Target, an S24 family peptidase from Alistipes: METTLIPKCDGGLRIVGDSMYPLLKSGDIVFYKQVHDIMHSIIWGEMYLISFYIDGDEYVSGKYLQKSDIPDHIVLVSYNEHHKPMEIHINRIRALAFIKASLRLNSLK

Starting nanobody, numbered sequentially along its chain: QVQLQESGGGLVQAGGSLRLSCAASGSTSSIFSMGWYRQAPGKQREFVAISNGGITNYAGSVKGRFTISRDNAKNTVYLQMNSLEPEDTAVYYCNVFTFTSDYWGQGTQVTVSA

Predicted starting complex, target first:
């Protein structure tokens, strides 16, 4: 695979948790591009790495972002069916990045 | 690793103004949000303001009086504090988020006298 065909990314993060299981598994690396304009740059239906607060607790996970009928809200949708969709106000977002690629390293002992 | 340098705290009379600054250095390309928290004596640390991706948010107690702003070229966040009240007396902490870690400044004291 030629690396010049992969869009430039801002960083990588090892996934923890199961919100996107089995599409993304714990230990997978996602490569992301920062969203600099949350109001105008979200591509609805796409997968994002998001950090957000609910009731003083911080959450970091991969989510599909869907448009909400409620102004200034977004819907967070997990691939894993055991995680129900969540609707949050955009001011609860601490960090948002578009997931450009993922890598799974398989190790055998 | 992100290192934070806060400045701008001090003593001011009620009704006065202060401007806090926090400059980030190190691995700054990974910074998403920059913000301010405060802790008064005997109380838990509380949220004040945050700037992320073109969106700002404020605690209800400071909305309309405090303004957060950000210079991304300098990796610096500011908190303009107007119409200060004695209840605003606290140590103010800069906070930076990188998906992997929260980074905190050492804090700057703001004291508002009646």
């Amino acid at each position: 695979m030629e690396t010049t065909l992969i869009p430039k990314c801002d960083g990588g993060l090892r996934i923890v948790g199961d919100s996107m299981y089995p599409l993304l598994k714990s230990g997978d690396i996602v490569f992301y591009k920062q969203v600099h304009d949350i109001m105008h740059s979200i591509i609805w239906g796409e997968m994002y790495l998001i950090s957000f607060y609910i009731d003083g607790d911080e959450y970091v996970s991969g989510k599909y972002l869907q448009k909400s009928d409620i102004p200034d809200h977004i819907v967070l949708v997990s691939y894993n069916e055991h995680h129900k969709p969540m609707e949050i106000h955009i001011n609860r977002i601490r960090a948002l990045a578009f997931i450009k690629a993922s890598l799974r390293l398989n190790s055998l002992k | 690793q992100v290192q934070l340098q806060e400045s701008g705290g001090g003593l001011v009379q009620a009704g006065g103004s202060l401007r806090l600054s926090c400059a980030a250095s190190g691995s700054t390309s990974s910074i998403f949000s920059m913000g301010w928290y405060r802790q008064a004596p005997g109380k838990q640390r509380e949220f004040v303001a945050i700037s992320n991706g073109g969106i700002t948010n404020y605690a209800g107690s400071v909305k309309g009086r405090f303004t957060i702003s950000r210079d991304n070229a300098k990796n610096t966040v500011y908190l303009q504090m107007n119409s200060l009240e004695p209840e605003d007396t606290a140590v103010y902490y800069c906070n930076v988020f990188t998906f992997t870690s929260d980074y905190w400044g050492q804090g700057t004291q703001v004291t508002v006298s009646a």

All structures and effects on binding below are computed, not measured, and may be mistaken.

## Design 1: S33W and F99S

Combining S33W in CDR1 with F99S in CDR3 is predicted to diminish binding sharply. In the starting nanobody, S33 hydrogen bonds to the backbone of target R94, while F99 lies against a largely hydrophobic patch that includes target Y32, L49, V60 and A97. The variant cannot be placed reliably on the target. Tryptophan may crowd a tight site, and serine cannot cover the patch, but the two effects are not separated.

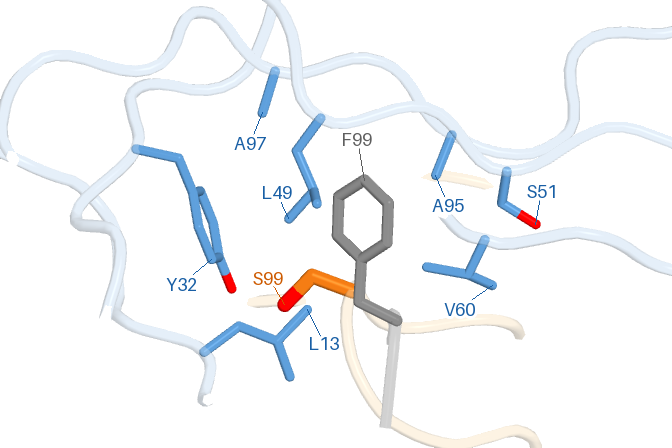
F99S overlaid on the parent's pose near target Y32, L49, V60 and A97, with the old side chain gray, the new one orange and target residues blue. The close-ups each come from a single predicted structure, whose polar contacts are dashed; the text counts only contacts that most of the models share.

## Design 2: N57K

With N57K in CDR2, the design ranks lower than the parent sequence. Binder N57 rests against target N91 and hydrogen bonds to it, whereas lysine only grazes it. Binder S33 also loses its hydrogen bond to target R94, and binder N52 stops packing against that arginine. The long, charged side chain seems a poorer fit than the compact amide.

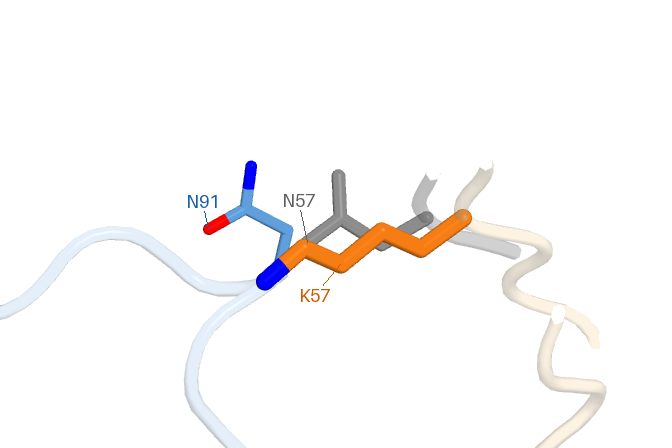
N57K beside target N91.

## Design 3: F32Y and N52I

The modelled interaction gets much weaker with F32Y and N52I, and no dependable pose emerges. In the parent sequence, F32 contacts target Y32, Q34 and A95 through A97, and binder N52 hydrogen bonds to the backbone of target I93 and R94. An isoleucine side chain cannot make those bonds, although the added hydroxyl at binder position 32 could also contribute.

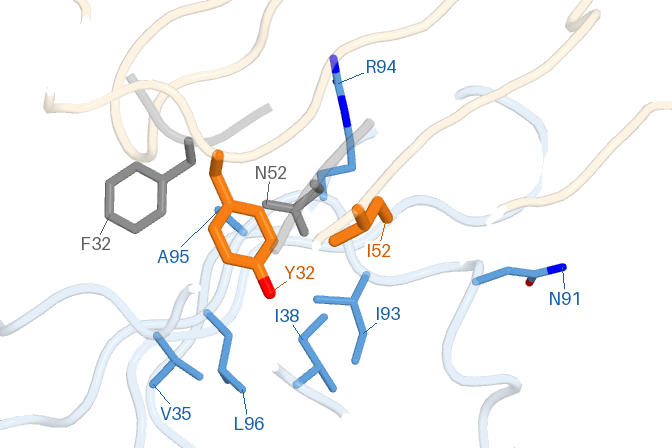
F32Y and N52I with target V35, I38 and I93 through L96.

## Design 4: G53W and F97S

A design carrying G53W and F97S is far inferior by the score. Binder G53 makes a main-chain hydrogen bond with target I38, and binder F97 lies against target S51, R94 and A95. The variant's placement is uncertain. Added bulk at a close backbone approach, removal of an aromatic ring, or both could be responsible.

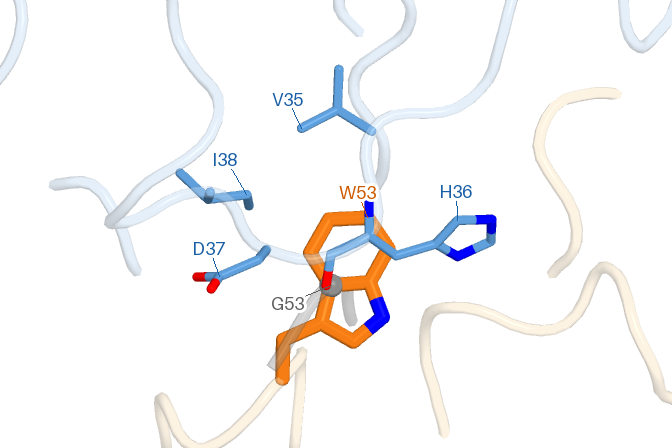
G53W beside target V35 through I38.

## Design 5: F32L and N52Y

Together, F32L and N52Y are predicted to boost binding, and this design becomes the parent sequence. Where asparagine bonded to the backbone of target I93 and R94, binder Y52 reaches the backbone of target V35 and L96 and packs against I38 and I93 through L96. Binder L32 covers less than phenylalanine did, touching target Q34, H36 and A95.

The surrounding hydrogen bonds rearrange. Binder S30 replaces I31 as the partner of target Q34, framework Y37 gains a bond to target Y53, and binder G53 and N57 lose theirs. Tyrosine's combination of a broad ring and a polar tip is a plausible source of the gain, but neither change is tested alone.

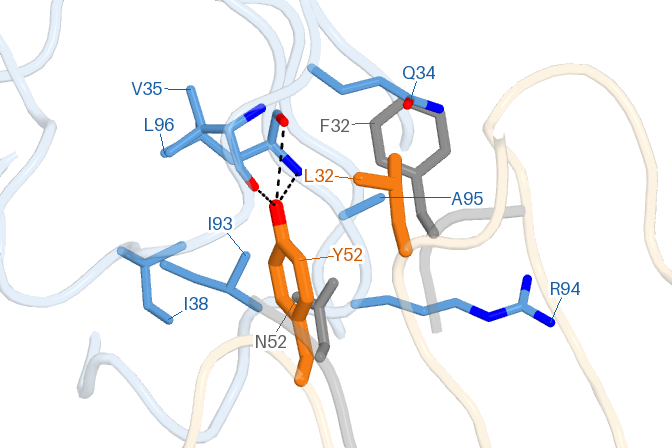
N52Y and F32L with target Q34, V35, I38 and I93 through L96.

## Design 6: Y52F

Y52F ranks far lower than the new parent sequence and yields no trustworthy pose. Phenylalanine keeps the ring but lacks the hydroxyl that bonds to the backbone of target V35 and L96. Since nothing else differs, those hydrogen bonds appear central to seating the ring.

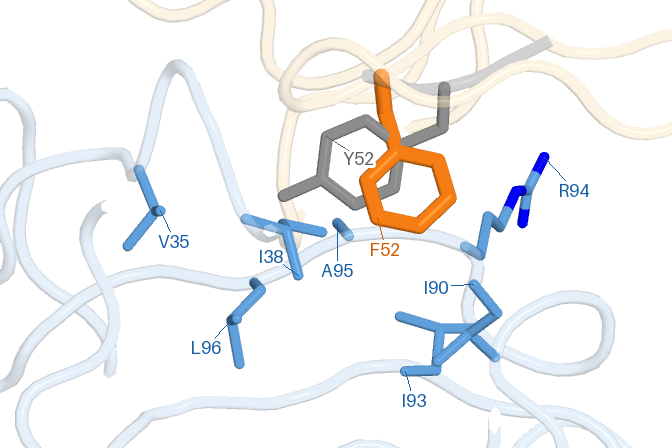
Y52F among target V35, I38, I93 and L96.

## Design 7: Y52K

Y52K makes the modelled interaction much weaker. Lysine bonds to the backbone of target N91 and I93 instead of V35 and L96, and packs only against I93 and R94. Binder I31, G53 and G54 gain backbone hydrogen bonds, while S30, S33 and Y37 lose their bonds to the target. The new bonds apparently cannot replace the arrangement that tyrosine supports.

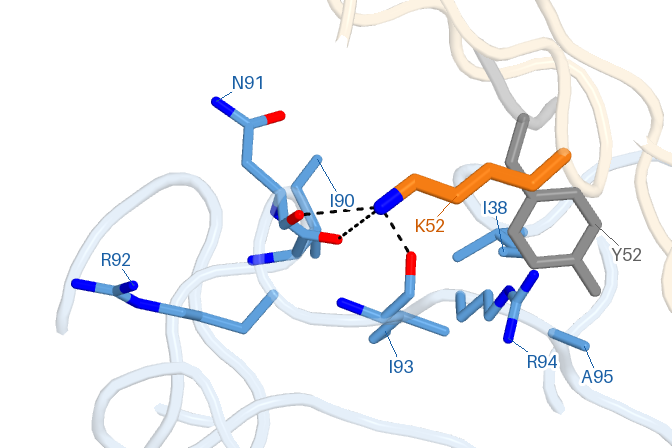
Y52K with target I38 and I90 through A95.

## Design 8: S30D and S33D

Introducing S30D and S33D into CDR1 is predicted to diminish binding greatly. Binder S30 uses its backbone to bond to target Q34, and binder S33 sits against target R94, bonding to its backbone. An aspartate near arginine might look attractive, but it cannot donate a hydrogen bond as serine can. With two changes and no reliable pose, this explanation remains tentative.

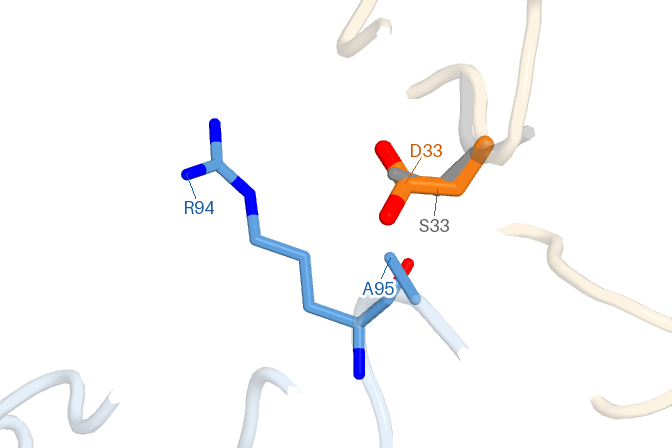
S33D overlaid on the parent's pose beside target R94 and A95.

## Design 9: T98L

T98L in CDR3 is superior by the score and is carried into the parent sequence. Threonine only brushes target Y32 and Q34, whereas the leucine's backbone hydrogen bonds to target Y32. In the binder's framework, Y37 gains packing and a hydrogen bond with target E58, and F47 settles against target Y53. Binder L32 loses contact with target A95. Because the gains involve the main chain and other residues, leucine may act by adjusting how the loop and framework sit.

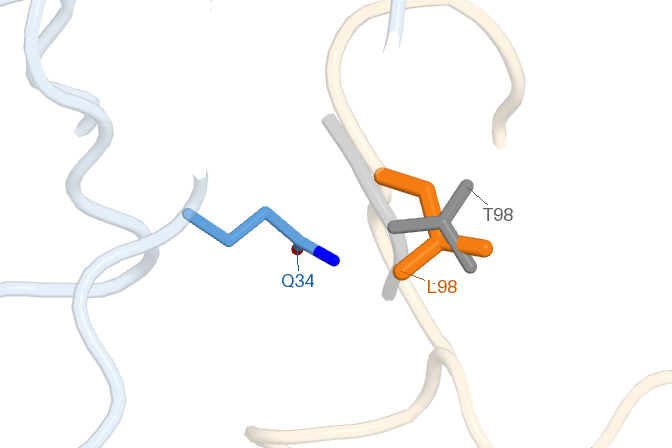
T98L beside target Q34.

## Design 10: Y52D and F99Y

The pair Y52D and F99Y ranks far lower, with no well-defined pose. Aspartate lacks the ring and reach that let binder Y52 span target V35 and L96. At binder position 99, tyrosine brings a hydroxyl to a ring that lies against nonpolar target L49, I50 and V60. The earlier changes at position 52 suggest that Y52D could suffice, leaving the effect of F99Y unknown.

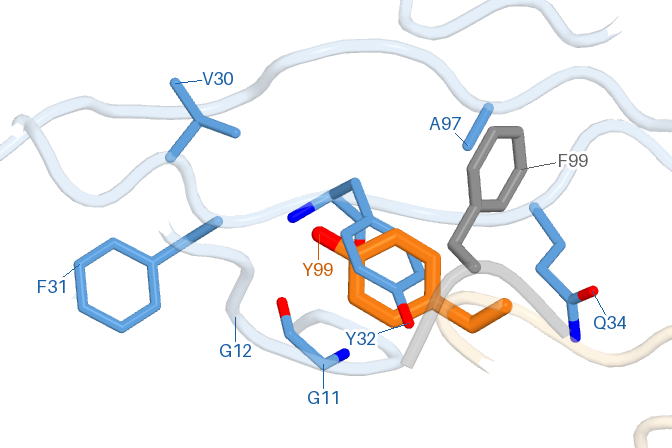
F99Y overlaid on the parent's pose near target G12, Y32, Q34 and A97.

## Design 11: D102G

With D102G, the modelled interaction gets far weaker. Binder D102 in CDR3 forms a salt bridge with target R94, and glycine makes no lasting contact in its place. Binder Y37 also loses its bonds to target Y53 and E58. Renewed contacts from binder L32 and N57 do not compensate, suggesting that the charge pair helps hold this side of the interface together.

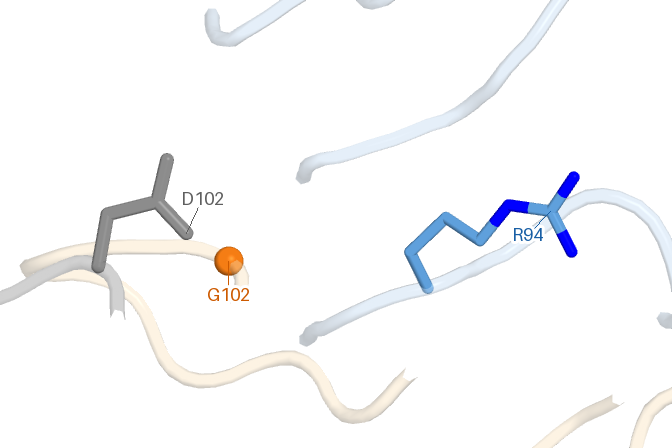
D102G beside target R94.

## Design 12: L98R

L98R is far inferior by the score. The backbone hydrogen bond to target Y32 disappears, and arginine scarcely reaches target Q34. Packing is also lost between binder F47 and target G56, and between binder F97 and target V60. The charged side chain may unsettle the loop without finding a partner of its own.

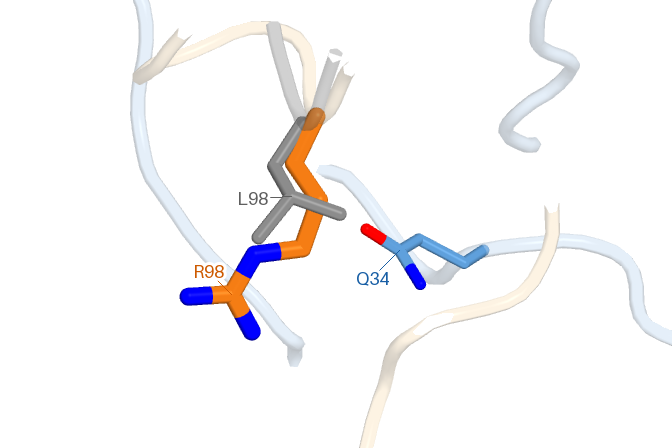
L98R beside target Q34.

## Design 13: T56Y and F97L

T56Y with F97L is predicted to diminish binding severely. Binder T56 has only marginal contact with target N91, whereas binder F97 fits against target S51, V60, R94 and A95. Losing the flat ring is the likelier cause, even though leucine is hydrophobic. However, the variant has no credible pose, and a cost from T56Y cannot be excluded.

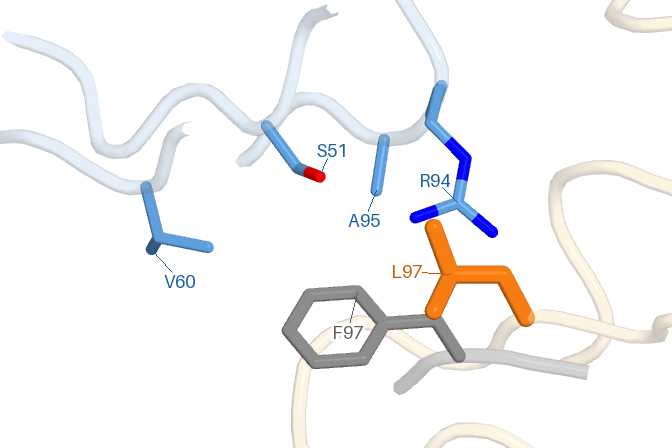
F97L among target S51, V60, R94 and A95.

## Design 14: Y52F and T100W

When Y52F is paired with T100W, the design ranks much lower and cannot be positioned with confidence. The hydroxyl that bonds to target V35 and L96 is again missing, and a large ring replaces binder T100 where it touches target Y32. Y52F was already costly alone, and tryptophan does not rescue it.

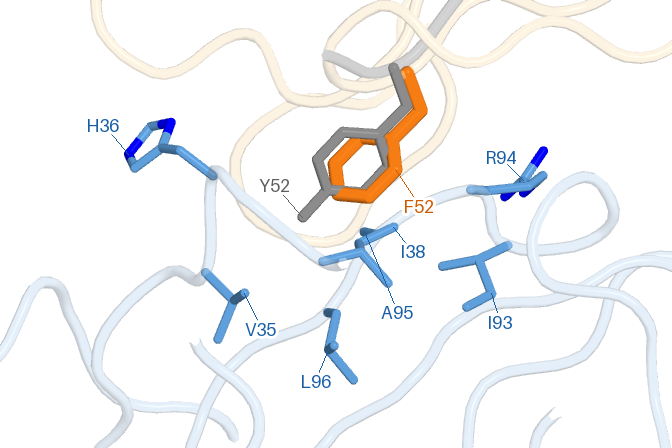
Y52F with target V35, H36, I38 and I93 through L96.

## Design 15: F97R

The single change F97R greatly weakens the modelled interaction, leaving no reliable pose. The parent's ring lies against target S51, V60, R94 and A95. Arginine would put a positive charge beside target R94 and onto a partly nonpolar surface, so repulsion and poorer packing are both plausible.

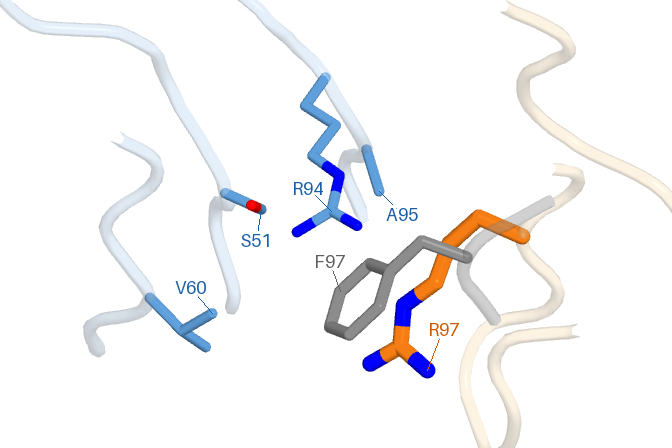
F97R overlaid on the parent's pose among target S51, V60, R94 and A95.

## Design 16: S33L and Y52T

By the score, S33L with Y52T is far inferior to the parent sequence. Leucine has no hydroxyl to offer the backbone of target R94, and threonine is probably too short to reach target V35 and L96. The pose is unresolved, and either change could contribute.

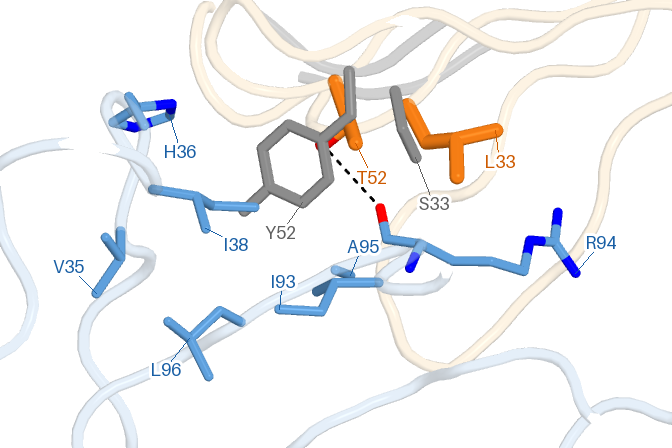
Y52T and S33L with target V35, I38, R94 and L96.

## Design 17: S33G and Y52D

S33G and Y52D together are predicted to diminish binding substantially, again without a dependable pose. Glycine removes the serine side chain next to target R94, while aspartate puts a charge where tyrosine packs against target I38, I93 and L96. With tyrosine gone too, this design cannot show whether glycine alone is tolerated.

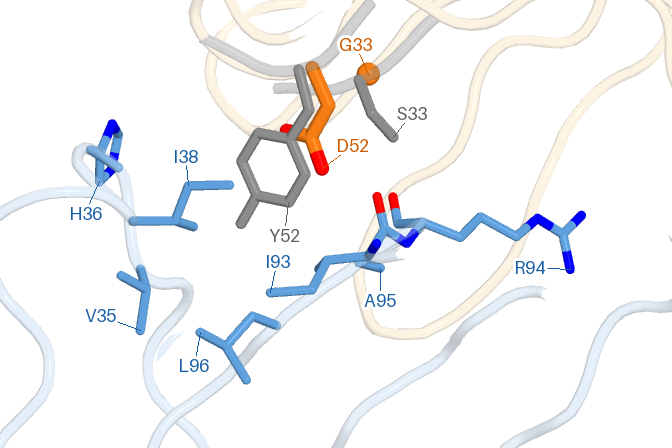
Y52D and S33G overlaid on the parent's pose near target V35, I38, R94 and L96.

## Design 18: N57H and L98F

With N57H and L98F, the design ranks about level with the parent sequence, which is retained. Binder N57, which in this parent bonds to the backbone of target N91, gives way to a histidine that contacts target Y53, N91 and R92 and hydrogen bonds to R92. Binder F98 lacks leucine's backbone bond to target Y32, and binder F97 loses contact with target V60. Gains and losses may cancel, or both changes may matter little.

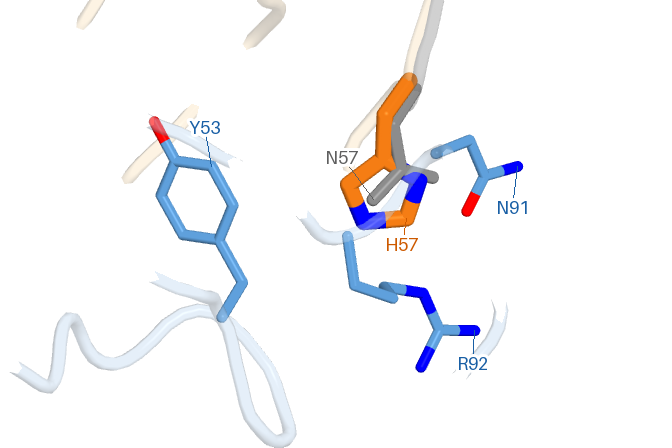
N57H with target Y53, N91 and R92.

## Design 19: Y52K

Y52K, now made in the parent sequence containing L98, ranks far lower. Unlike design 7, this variant has no reliable pose. Lysine again appears unable to replace tyrosine's ring packing and its bonds to target V35 and L96.

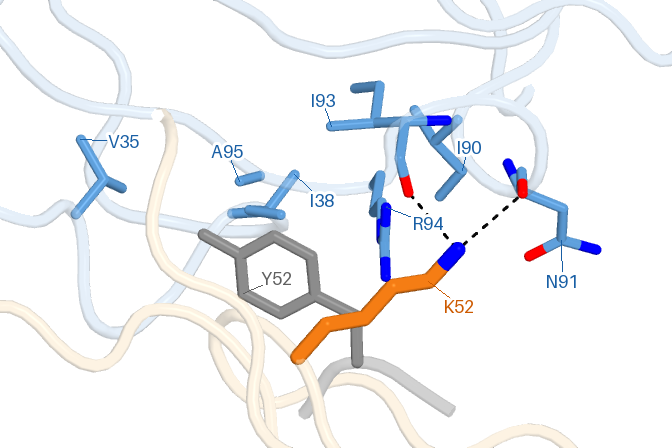
Y52K with target V35, I38, N91, I93 and R94.

## What the target wants

The best sequence is that of design 9, carrying F32L, N52Y and T98L: QVQLQESGGGLVQAGGSLRLSCAASGSTSSILSMGWYRQAPGKQREFVAISYGGITNYAGSVKGRFTISRDNAKNTVYLQMNSLEPEDTAVYYCNVFLFTSDYWGQGTQVTVSA

It ranks far higher than the starting nanobody, and its interface is predicted with moderate confidence.

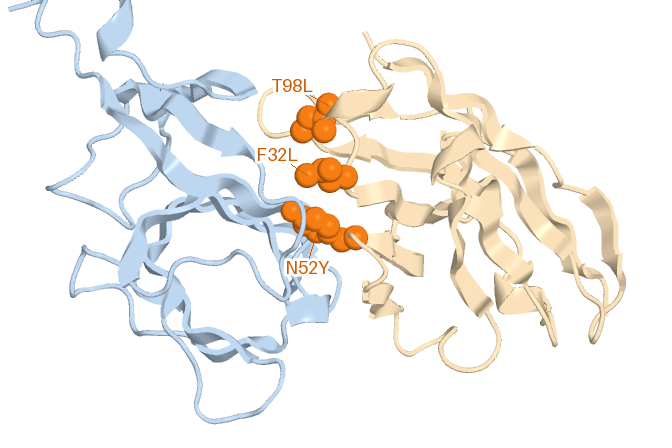
The final complex, with the target pale blue, the binder pale orange and the side chains that differ from the start as orange spheres.

The predictions most clearly favor tyrosine at binder position 52, with its ring against target I38 and I93 through L96 and its hydroxyl bonded to the target backbone. Around target R94, they favor an acidic D102 and an aromatic F97 on the binder. Binder F99 covers the hydrophobic patch and the small, polar S33 bonds to the backbone of target R94, although both were changed only in pairs.

Leucine is favored over threonine or arginine at binder position 98, and is compatible with position 32. Framework Y37 and F47 extend the interface to target Y53, G56 and E58, while binder position 57 appears to accommodate asparagine or histidine.

The predictions argue against removing the hydroxyl or ring of binder Y52, giving up the salt bridge from D102, and placing long, positively charged side chains at binder positions 52, 57, 97 or 98.